The starting design was an antibody Fv that sat against a largely helical face of its target, a DUF2795 domain-containing protein from Oceanidesulfovibrio. Every structure and every change in binding described here was computed, not measured.

Target: MERRLTQKEIQSYLEGMNWPATRKQLKDQLFSQGIESSMLSVLTDTSRHDIQSEDEARRELEQLFHHS

Starting design: VH: QVQLVQSGAEVKKPGASVKVSCKASGYLSDDSWISWVRQAPGQGIEWMGWIPAYGVKPNYAQKVQGRVTMTTDRSTSTAYMDLRSLRSDDTAVYYCARRKVIDGDRSYSVDAMDVWGQGTTVTVSS VL: DVVMTQSPLSLPVTLGQPASISCRSSQSLLDSNGNNLLNWFQQRPGQSPRRLIYKASNRDSGVPDRFSGSGSGTDFTLKISRVEAEDVGFYYCMQSLKARPTFGGGTKVEIK

Structure prediction before any mutation:
Amino acid sequence: MERRLTQKEIQSYLEGMNWPATRKQLKDQLFSQGIESSMLSVLTDTSRHDIQSEDEARRELEQLFHHS
Amino acid sequence: QVQLVQSGAEVKKPGASVKVSCKASGYLSDDSWISWVRQAPGQGIEWMGWIPAYGVKPNYAQKVQGRVTMTTDRSTSTAYMDLRSLRSDDTAVYYCARRKVIDGDRSYSVDAMDVWGQGTTVTVSS
Amino acid sequence: DVVMTQSPLSLPVTLGQPASISCRSSQSLLDSNGNNLLNWFQQRPGQSPRRLIYKASNRDSGVPDRFSGSGSGTDFTLKISRVEAEDVGFYYCMQSLKARPTFGGGTKVEIK
């Protein structure tokens, strides 16, 4: 079962990041905050722009990790 | 090929601070995370925290939260651990160790501590 | 935190004989890619730790083939097929599944 993240957890994980950020920087941040490295493979660099804001990151993480 | 060289031994009094340096012999890339551990005399290994390479906040062990600051200086390839309000039970050998991030297009992994510094003895006594 | 339990705490061995060290984790170390993120370190007297094994069973560069790791999930073993004098020291397992790593309490290997 893939781990679900609450909106509060997502906000906590993103706190203190500078924007814009690369997808690698986002993966590094999420791993450092407790998300398993294997779960982060879905955040690919191919055909994607840097993440421009915390709101953009939050929306993407909600789509990938927030179920129901 | 990468070597980590730490600063020399320190003798401190309770209440003081210590700042240990960990210099990489090669260039520390965004892929190199520095972890800090310590080992009290006759004891096992205790993780203190780590600092990822760039743009990511450090993470500290609960036991030292509030007393420790970990930083990096990319221009000198040096990581630092500053431990404040020292107590006698902070007496230990302090090690830095590298964790390498392996980031691919559809893969992400962080290696375990494959390169270790030589250790820095910190003695806290009155 | 993931609790790592090693046994035995002390392991006297005869030169040339096999040695086996057990490490058990409080939760599975299997990641979603099927890798067991369990590592073994050797610390010789007076030295810093040296990684021996990563991902449960892969020997690090320069590690003699008498060292082998096995196990999956929560139960892992480090074996030394024929103990040599230079193998004296402490051995630690460590989980790297989480960003916050945790170490076992260590096993002292000594020649009896």

Binder residues carry H: or L: for the heavy or light chain, numbered sequentially along each chain; residues without a prefix belong to the target.

In the starting model, H:W33, H:W50, H:Y108, H:V110 and L:A99 gathered around the target's F31. Salt bridges joined H:D31 to K24, H:D103 to K27 and L:K98 to E36, while CDR-L1 met S38. Each step mutated the best design so far, called the incumbent, and was compared with it.

## Step 1: L:K98H

L:K98H was predicted to leave the complex essentially unchanged. The CDR-L3 lysine had formed a salt bridge with E36, whereas histidine only grazed F31, G34 and E36. The bridge apparently contributed little, as is common where water competes for charged groups. The starting design remained the incumbent.

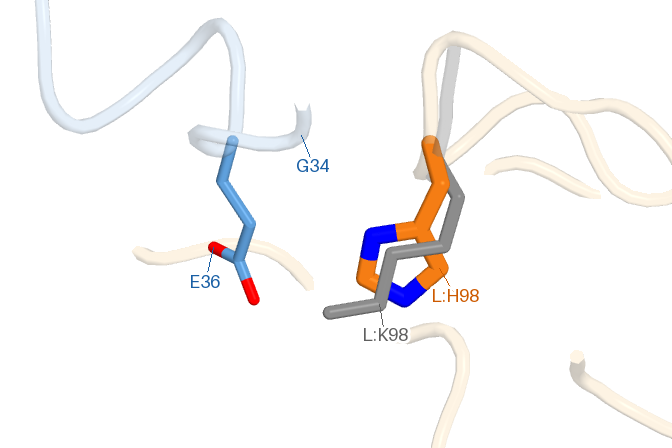
L:K98H beside G34 and E36, with the old side chain gray, the new one orange and target residues blue. Here and below, any dashes link polar atoms that lie close in one sampled model; only those that persist from model to model count as bonds in the text.

## Step 2: H:N59V

H:N59V had no appreciable effect on predicted binding and was not kept. This CDR-H2 position exchanged a hydrogen bond to the backbone of S32 for packing against the same residue, seemingly an even trade.

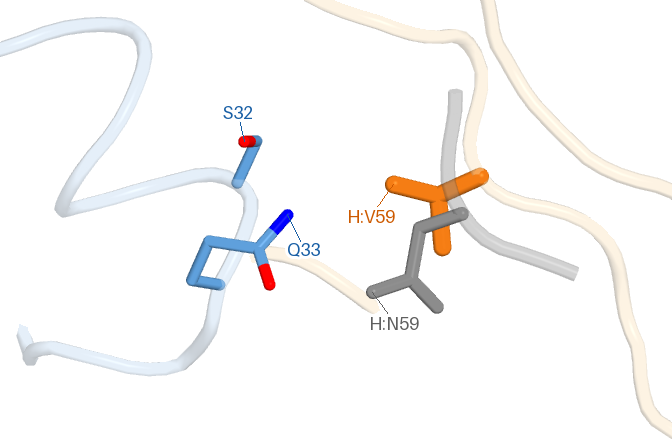
H:N59V beside S32 and Q33.

## Step 3: H:Y108N

With H:Y108N, engagement with the target was expected to be impaired. The CDR-H3 tyrosine had lain against K27, F31, S37 and L40, hydrogen-bonding to D28 and, through its backbone, to S41. The variant could not be placed reliably, but asparagine was probably unable to replace the ring's broad packing surface.

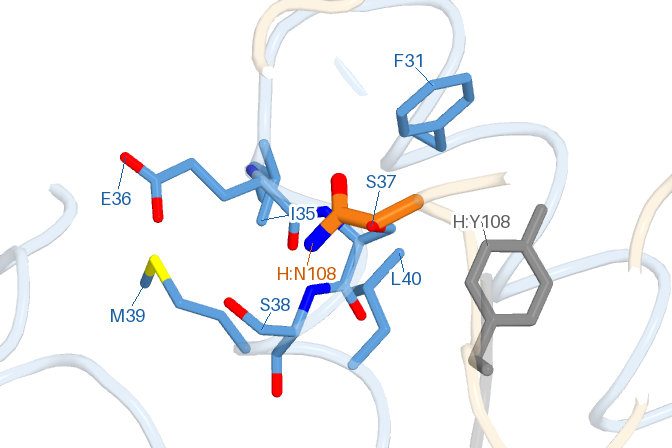
H:Y108N laid onto the earlier pose, near F31, S37 and L40.

## Step 4: H:W33R + H:Y108T + L:A99F

The predicted effect of H:W33R + H:Y108T + L:A99F on binding was strongly negative. All three original residues had touched F31, and no dependable pose emerged without them. Removing two aromatic rings while enlarging an alanine may have spoiled the fit there, though the loss could not be assigned to one mutation.

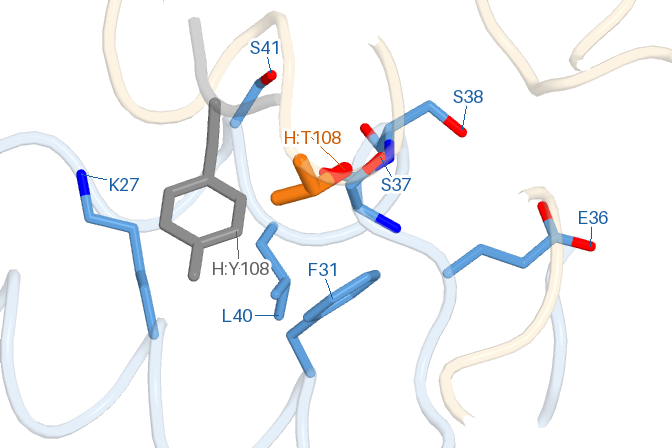
H:Y108T laid onto the earlier pose, near K27, F31 and L40.

## Step 5: H:D30K + H:R106D + H:Y108H

H:D30K + H:R106D + H:Y108H was computed to destabilize the complex. The backbone of H:D30 had bonded to K24, and H:R106 had only brushed S41 and T44. The new pose was uncertain, so the two charge reversals, the loss of tyrosine, or both could have been responsible.

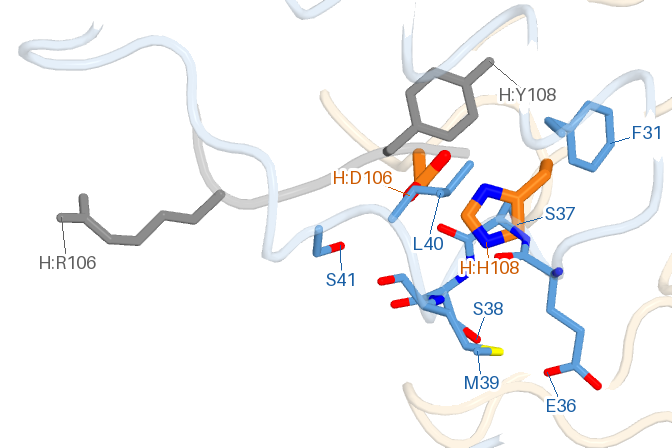
H:Y108H and H:R106D laid onto the earlier pose, near F31, L40 and S41.

## Step 6: H:Y108R

H:Y108R was modelled as unfavorable, and its placement was unresolved. Arginine offers length and hydrogen bonds, but its charged, flexible chain presumably made a poor substitute for a ring lying against F31 and L40.

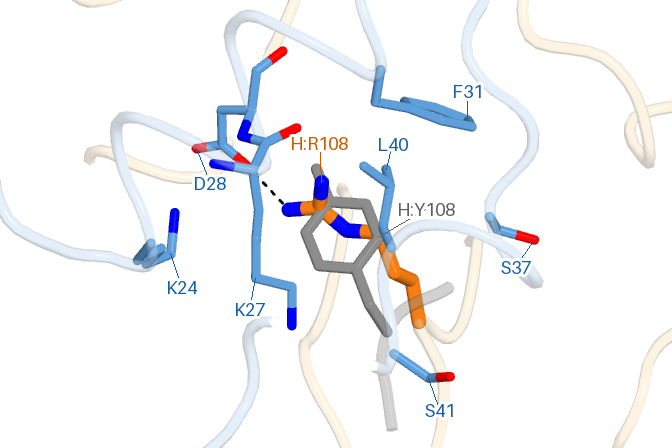
H:Y108R with K27, D28, F31 and L40.

## Step 7: H:Y108G

H:Y108G was expected to weaken engagement, again with no trustworthy pose. Glycine removed the side chain altogether and probably loosened the loop. Together with asparagine and arginine, it suggested that the site depended on tyrosine's combination of a flat ring and a polar tip. The starting design was still the incumbent.

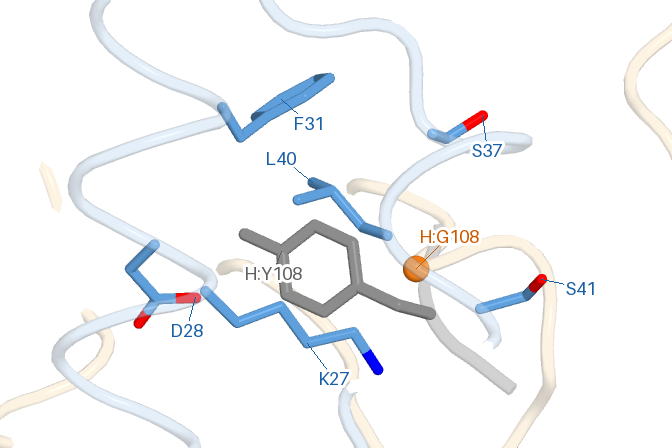
H:Y108G with D28, F31, S37 and L40.

## Step 8: H:W50N + L:S32Y + L:K98H

The effect of H:W50N + L:S32Y + L:K98H on predicted binding was positive, and all three mutations entered the incumbent. In CDR-L1, serine's hydrogen bonds to S38 gave way to tyrosine packing across S37, S38 and S41. H:N50 lost the tryptophan's contacts with F31 and S32, and L:H98 gave up the E36 salt bridge. Elsewhere, H:Y54 and H:V56 reached Q25, while H:Y108 released S37 and S41.

Since L:K98H alone had been about neutral, the new tyrosine or the resettling of CDR-H2 was a plausible source of the gain, but neither was isolated.

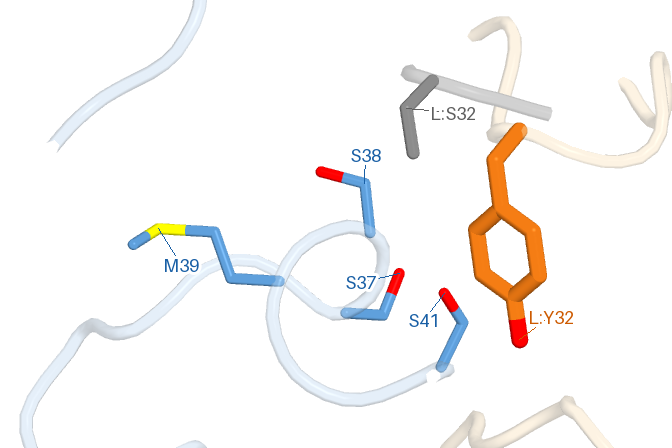
L:S32Y with S37, S38, M39 and S41.

## Step 9: L:S96E

L:S96E destabilized the modelled complex and was discarded. Neither residue at this CDR-L3 position made lasting contact with the target. The bond from H:Y54 to Q25 disappeared while packing appeared elsewhere, so the contacts offered no clear explanation.

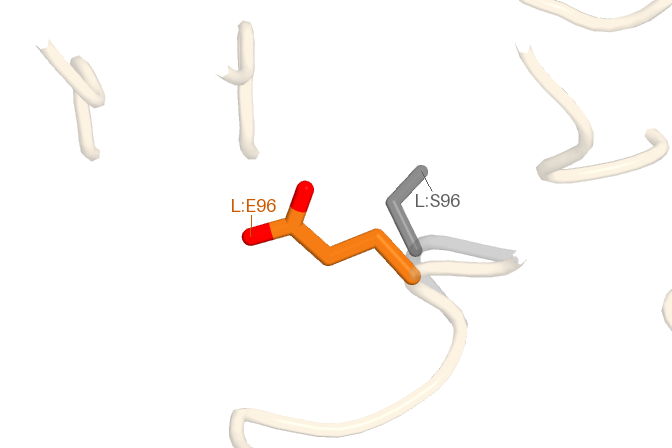
L:S96E, with the old binder laid onto the new pose and no target residue close enough to draw.

## Step 10: H:K57I + H:Y108L + L:Y32H

H:K57I + H:Y108L + L:Y32H was predicted to be highly unfavorable. Isoleucine touched G16 in place of lysine's bond to the E15 backbone. Leucine retained packing with F31 and L40 but could not hydrogen-bond to D28, and histidine reached only S38. CDR-H2 also lost contacts with Q25 and D28. These losses probably outweighed the new contacts made by H:V101 and H:D103.

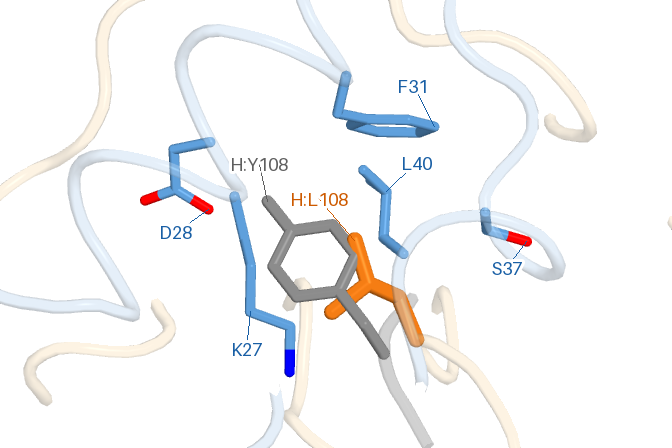
H:Y108L with K27, D28, F31 and L40.

## Step 11: H:D103N

With H:D103N, engagement was expected to be enhanced, and this variant became the incumbent. The CDR-H3 aspartate had formed a salt bridge with K27. Asparagine instead rested against K24 and K27 and hydrogen-bonded to both, as well as to D28. Its neighbours H:G104 and H:D105 gained bonds to K27 and the D45 backbone, respectively.

An amide can both donate and accept hydrogen bonds, and it escapes the repulsion that a carboxylate would feel near D28. That likely suited this patch of mixed charge.

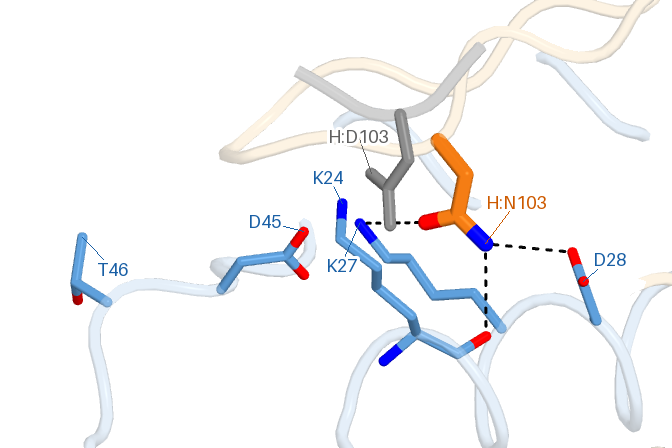
H:D103N with K24, K27, D28 and D45.

## Step 12: L:D31P + L:Y32N + L:L97N

The computed effect of L:D31P + L:Y32N + L:L97N was strongly negative. In the incumbent, L:Y32 had come to cover M1, E2, R3, S38 and M39; asparagine merely skimmed S38 and S41. Proline still touched S38, and L:N97 exchanged E36 packing for a backbone bond with S37. Losing the aromatic surface was a plausible cause, although proline might also have distorted CDR-L1.

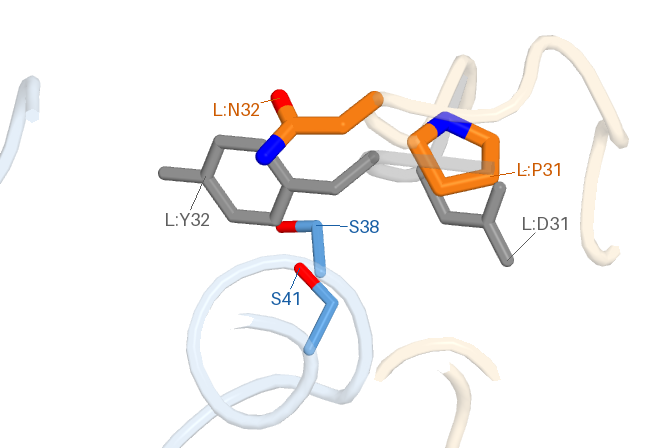
L:Y32N and L:D31P near S38 and S41, with the old binder laid onto the new pose.

## Step 13: H:A53K + H:V56F + H:D105R

H:A53K + H:V56F + H:D105R was predicted to destabilize the complex greatly. Lysine found no stable partner where alanine had grazed D28, and phenylalanine lacked valine's contact with Q29. Arginine held on to D45 but lost T44 and T46, and the neighbouring backbone bond from H:R106 to L43 vanished. The damage may have been shared between CDR-H2 and CDR-H3.

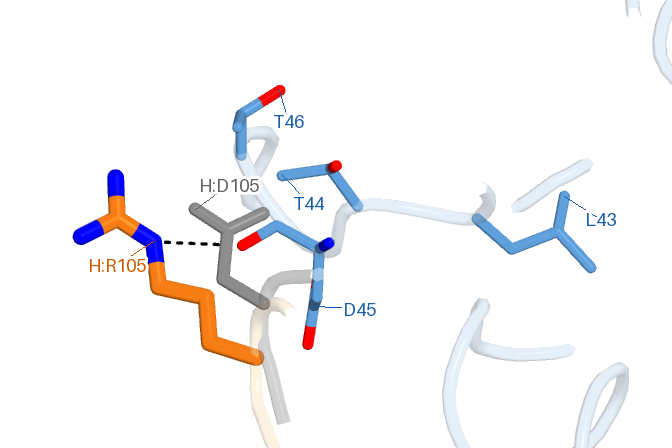
H:D105R with L43, T44, D45 and T46.

## Step 14: H:W33Y + H:N103E + L:N33D

H:W33Y + H:N103E + L:N33D was modelled as very unfavorable and gave no reliable pose. H:W33 had lain against D28, F31 and S32, whereas L:N33 had hardly met the target. Glutamate returned a negative charge to the position beside D28, perhaps undoing the amide's hydrogen bonds, but the other mutations could also have contributed.

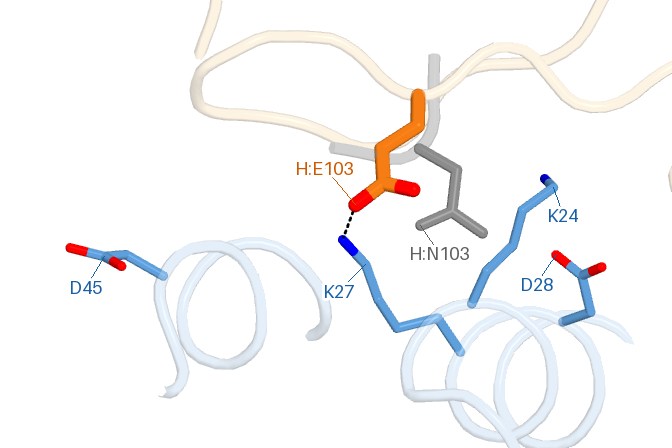
H:N103E with K24, K27, D28 and D45.

## Step 15: L:Y32F

With L:Y32F, engagement was expected to be roughly preserved, and the incumbent kept its tyrosine. Phenylalanine reproduced the packing and the backbone bond to S38, and also touched E36. This implied that the hydroxyl was dispensable and the ring sufficient.

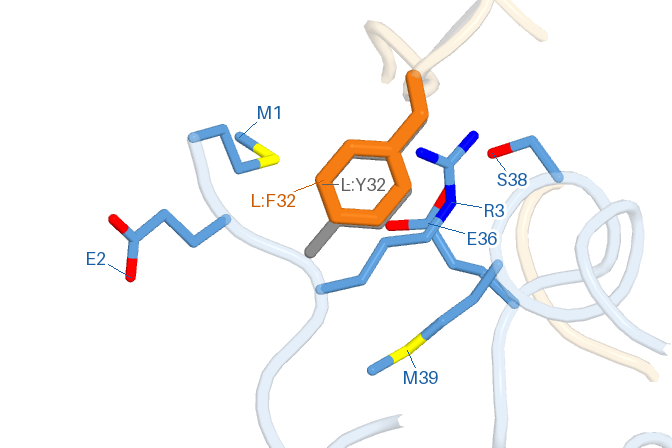
L:Y32F with M1, E2, R3, E36, S38 and M39.

## Step 16: H:K57Y

The effect of H:K57Y on predicted binding was negative. Lysine had donated a hydrogen bond to the G16 backbone, while tyrosine scarcely reached N18. H:Y54 and H:V56 also lost Q25, suggesting that the lysine had helped to seat CDR-H2.

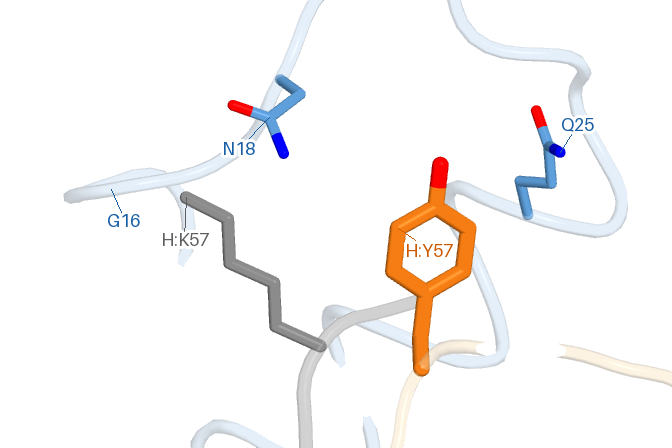
H:K57Y with G16, N18 and Q25.

## The resulting design

The best design carried H:W50N + H:D103N + L:S32Y + L:K98H, from steps 8 and 11. Its predicted binding was far better than that of the start, and its interface was modelled with moderate confidence.

Final design: VH: QVQLVQSGAEVKKPGASVKVSCKASGYLSDDSWISWVRQAPGQGIEWMGNIPAYGVKPNYAQKVQGRVTMTTDRSTSTAYMDLRSLRSDDTAVYYCARRKVINGDRSYSVDAMDVWGQGTTVTVSS VL: DVVMTQSPLSLPVTLGQPASISCRSSQSLLDYNGNNLLNWFQQRPGQSPRRLIYKASNRDSGVPDRFSGSGSGTDFTLKISRVEAEDVGFYYCMQSLHARPTFGGGTKVEIK

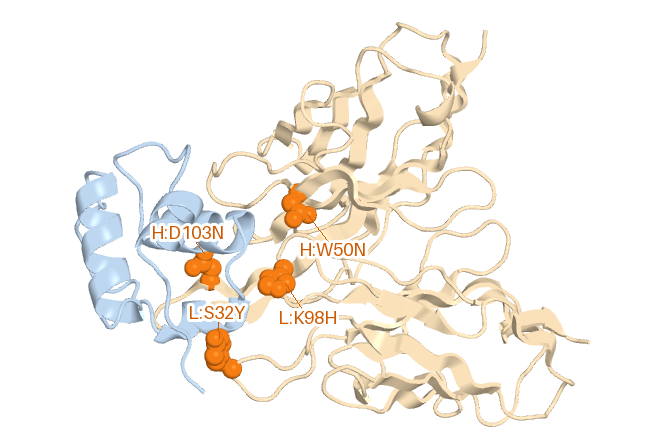
The final complex, with the target pale blue, the binder pale orange and side chains that differ from the start as orange spheres.

The predictions favored aromatic packing around F31, with tyrosine at H:108 also bonding to D28; every variant lacking that tyrosine fared worse. H:W33 shared this patch, though it was changed only in combination. Beside K24, K27 and D28, the models preferred a neutral amide at H:103 to an acid. At L:32, either tyrosine or phenylalanine served to cover S38, M39 and the target's N-terminus. Lysine at H:57 suited the backbone near G16, whereas H:59 and L:98 tolerated the substitutions tried.

The predictions argued against replacing H:Y108, putting tyrosine at H:57 or introducing glutamate at L:96. Less directly, they discouraged shrinking the ring at L:32 or disturbing the contacts of H:V56 and H:D105. Overall, they favored aromatic surfaces and well-placed hydrogen bonds over keeping the starting salt bridges.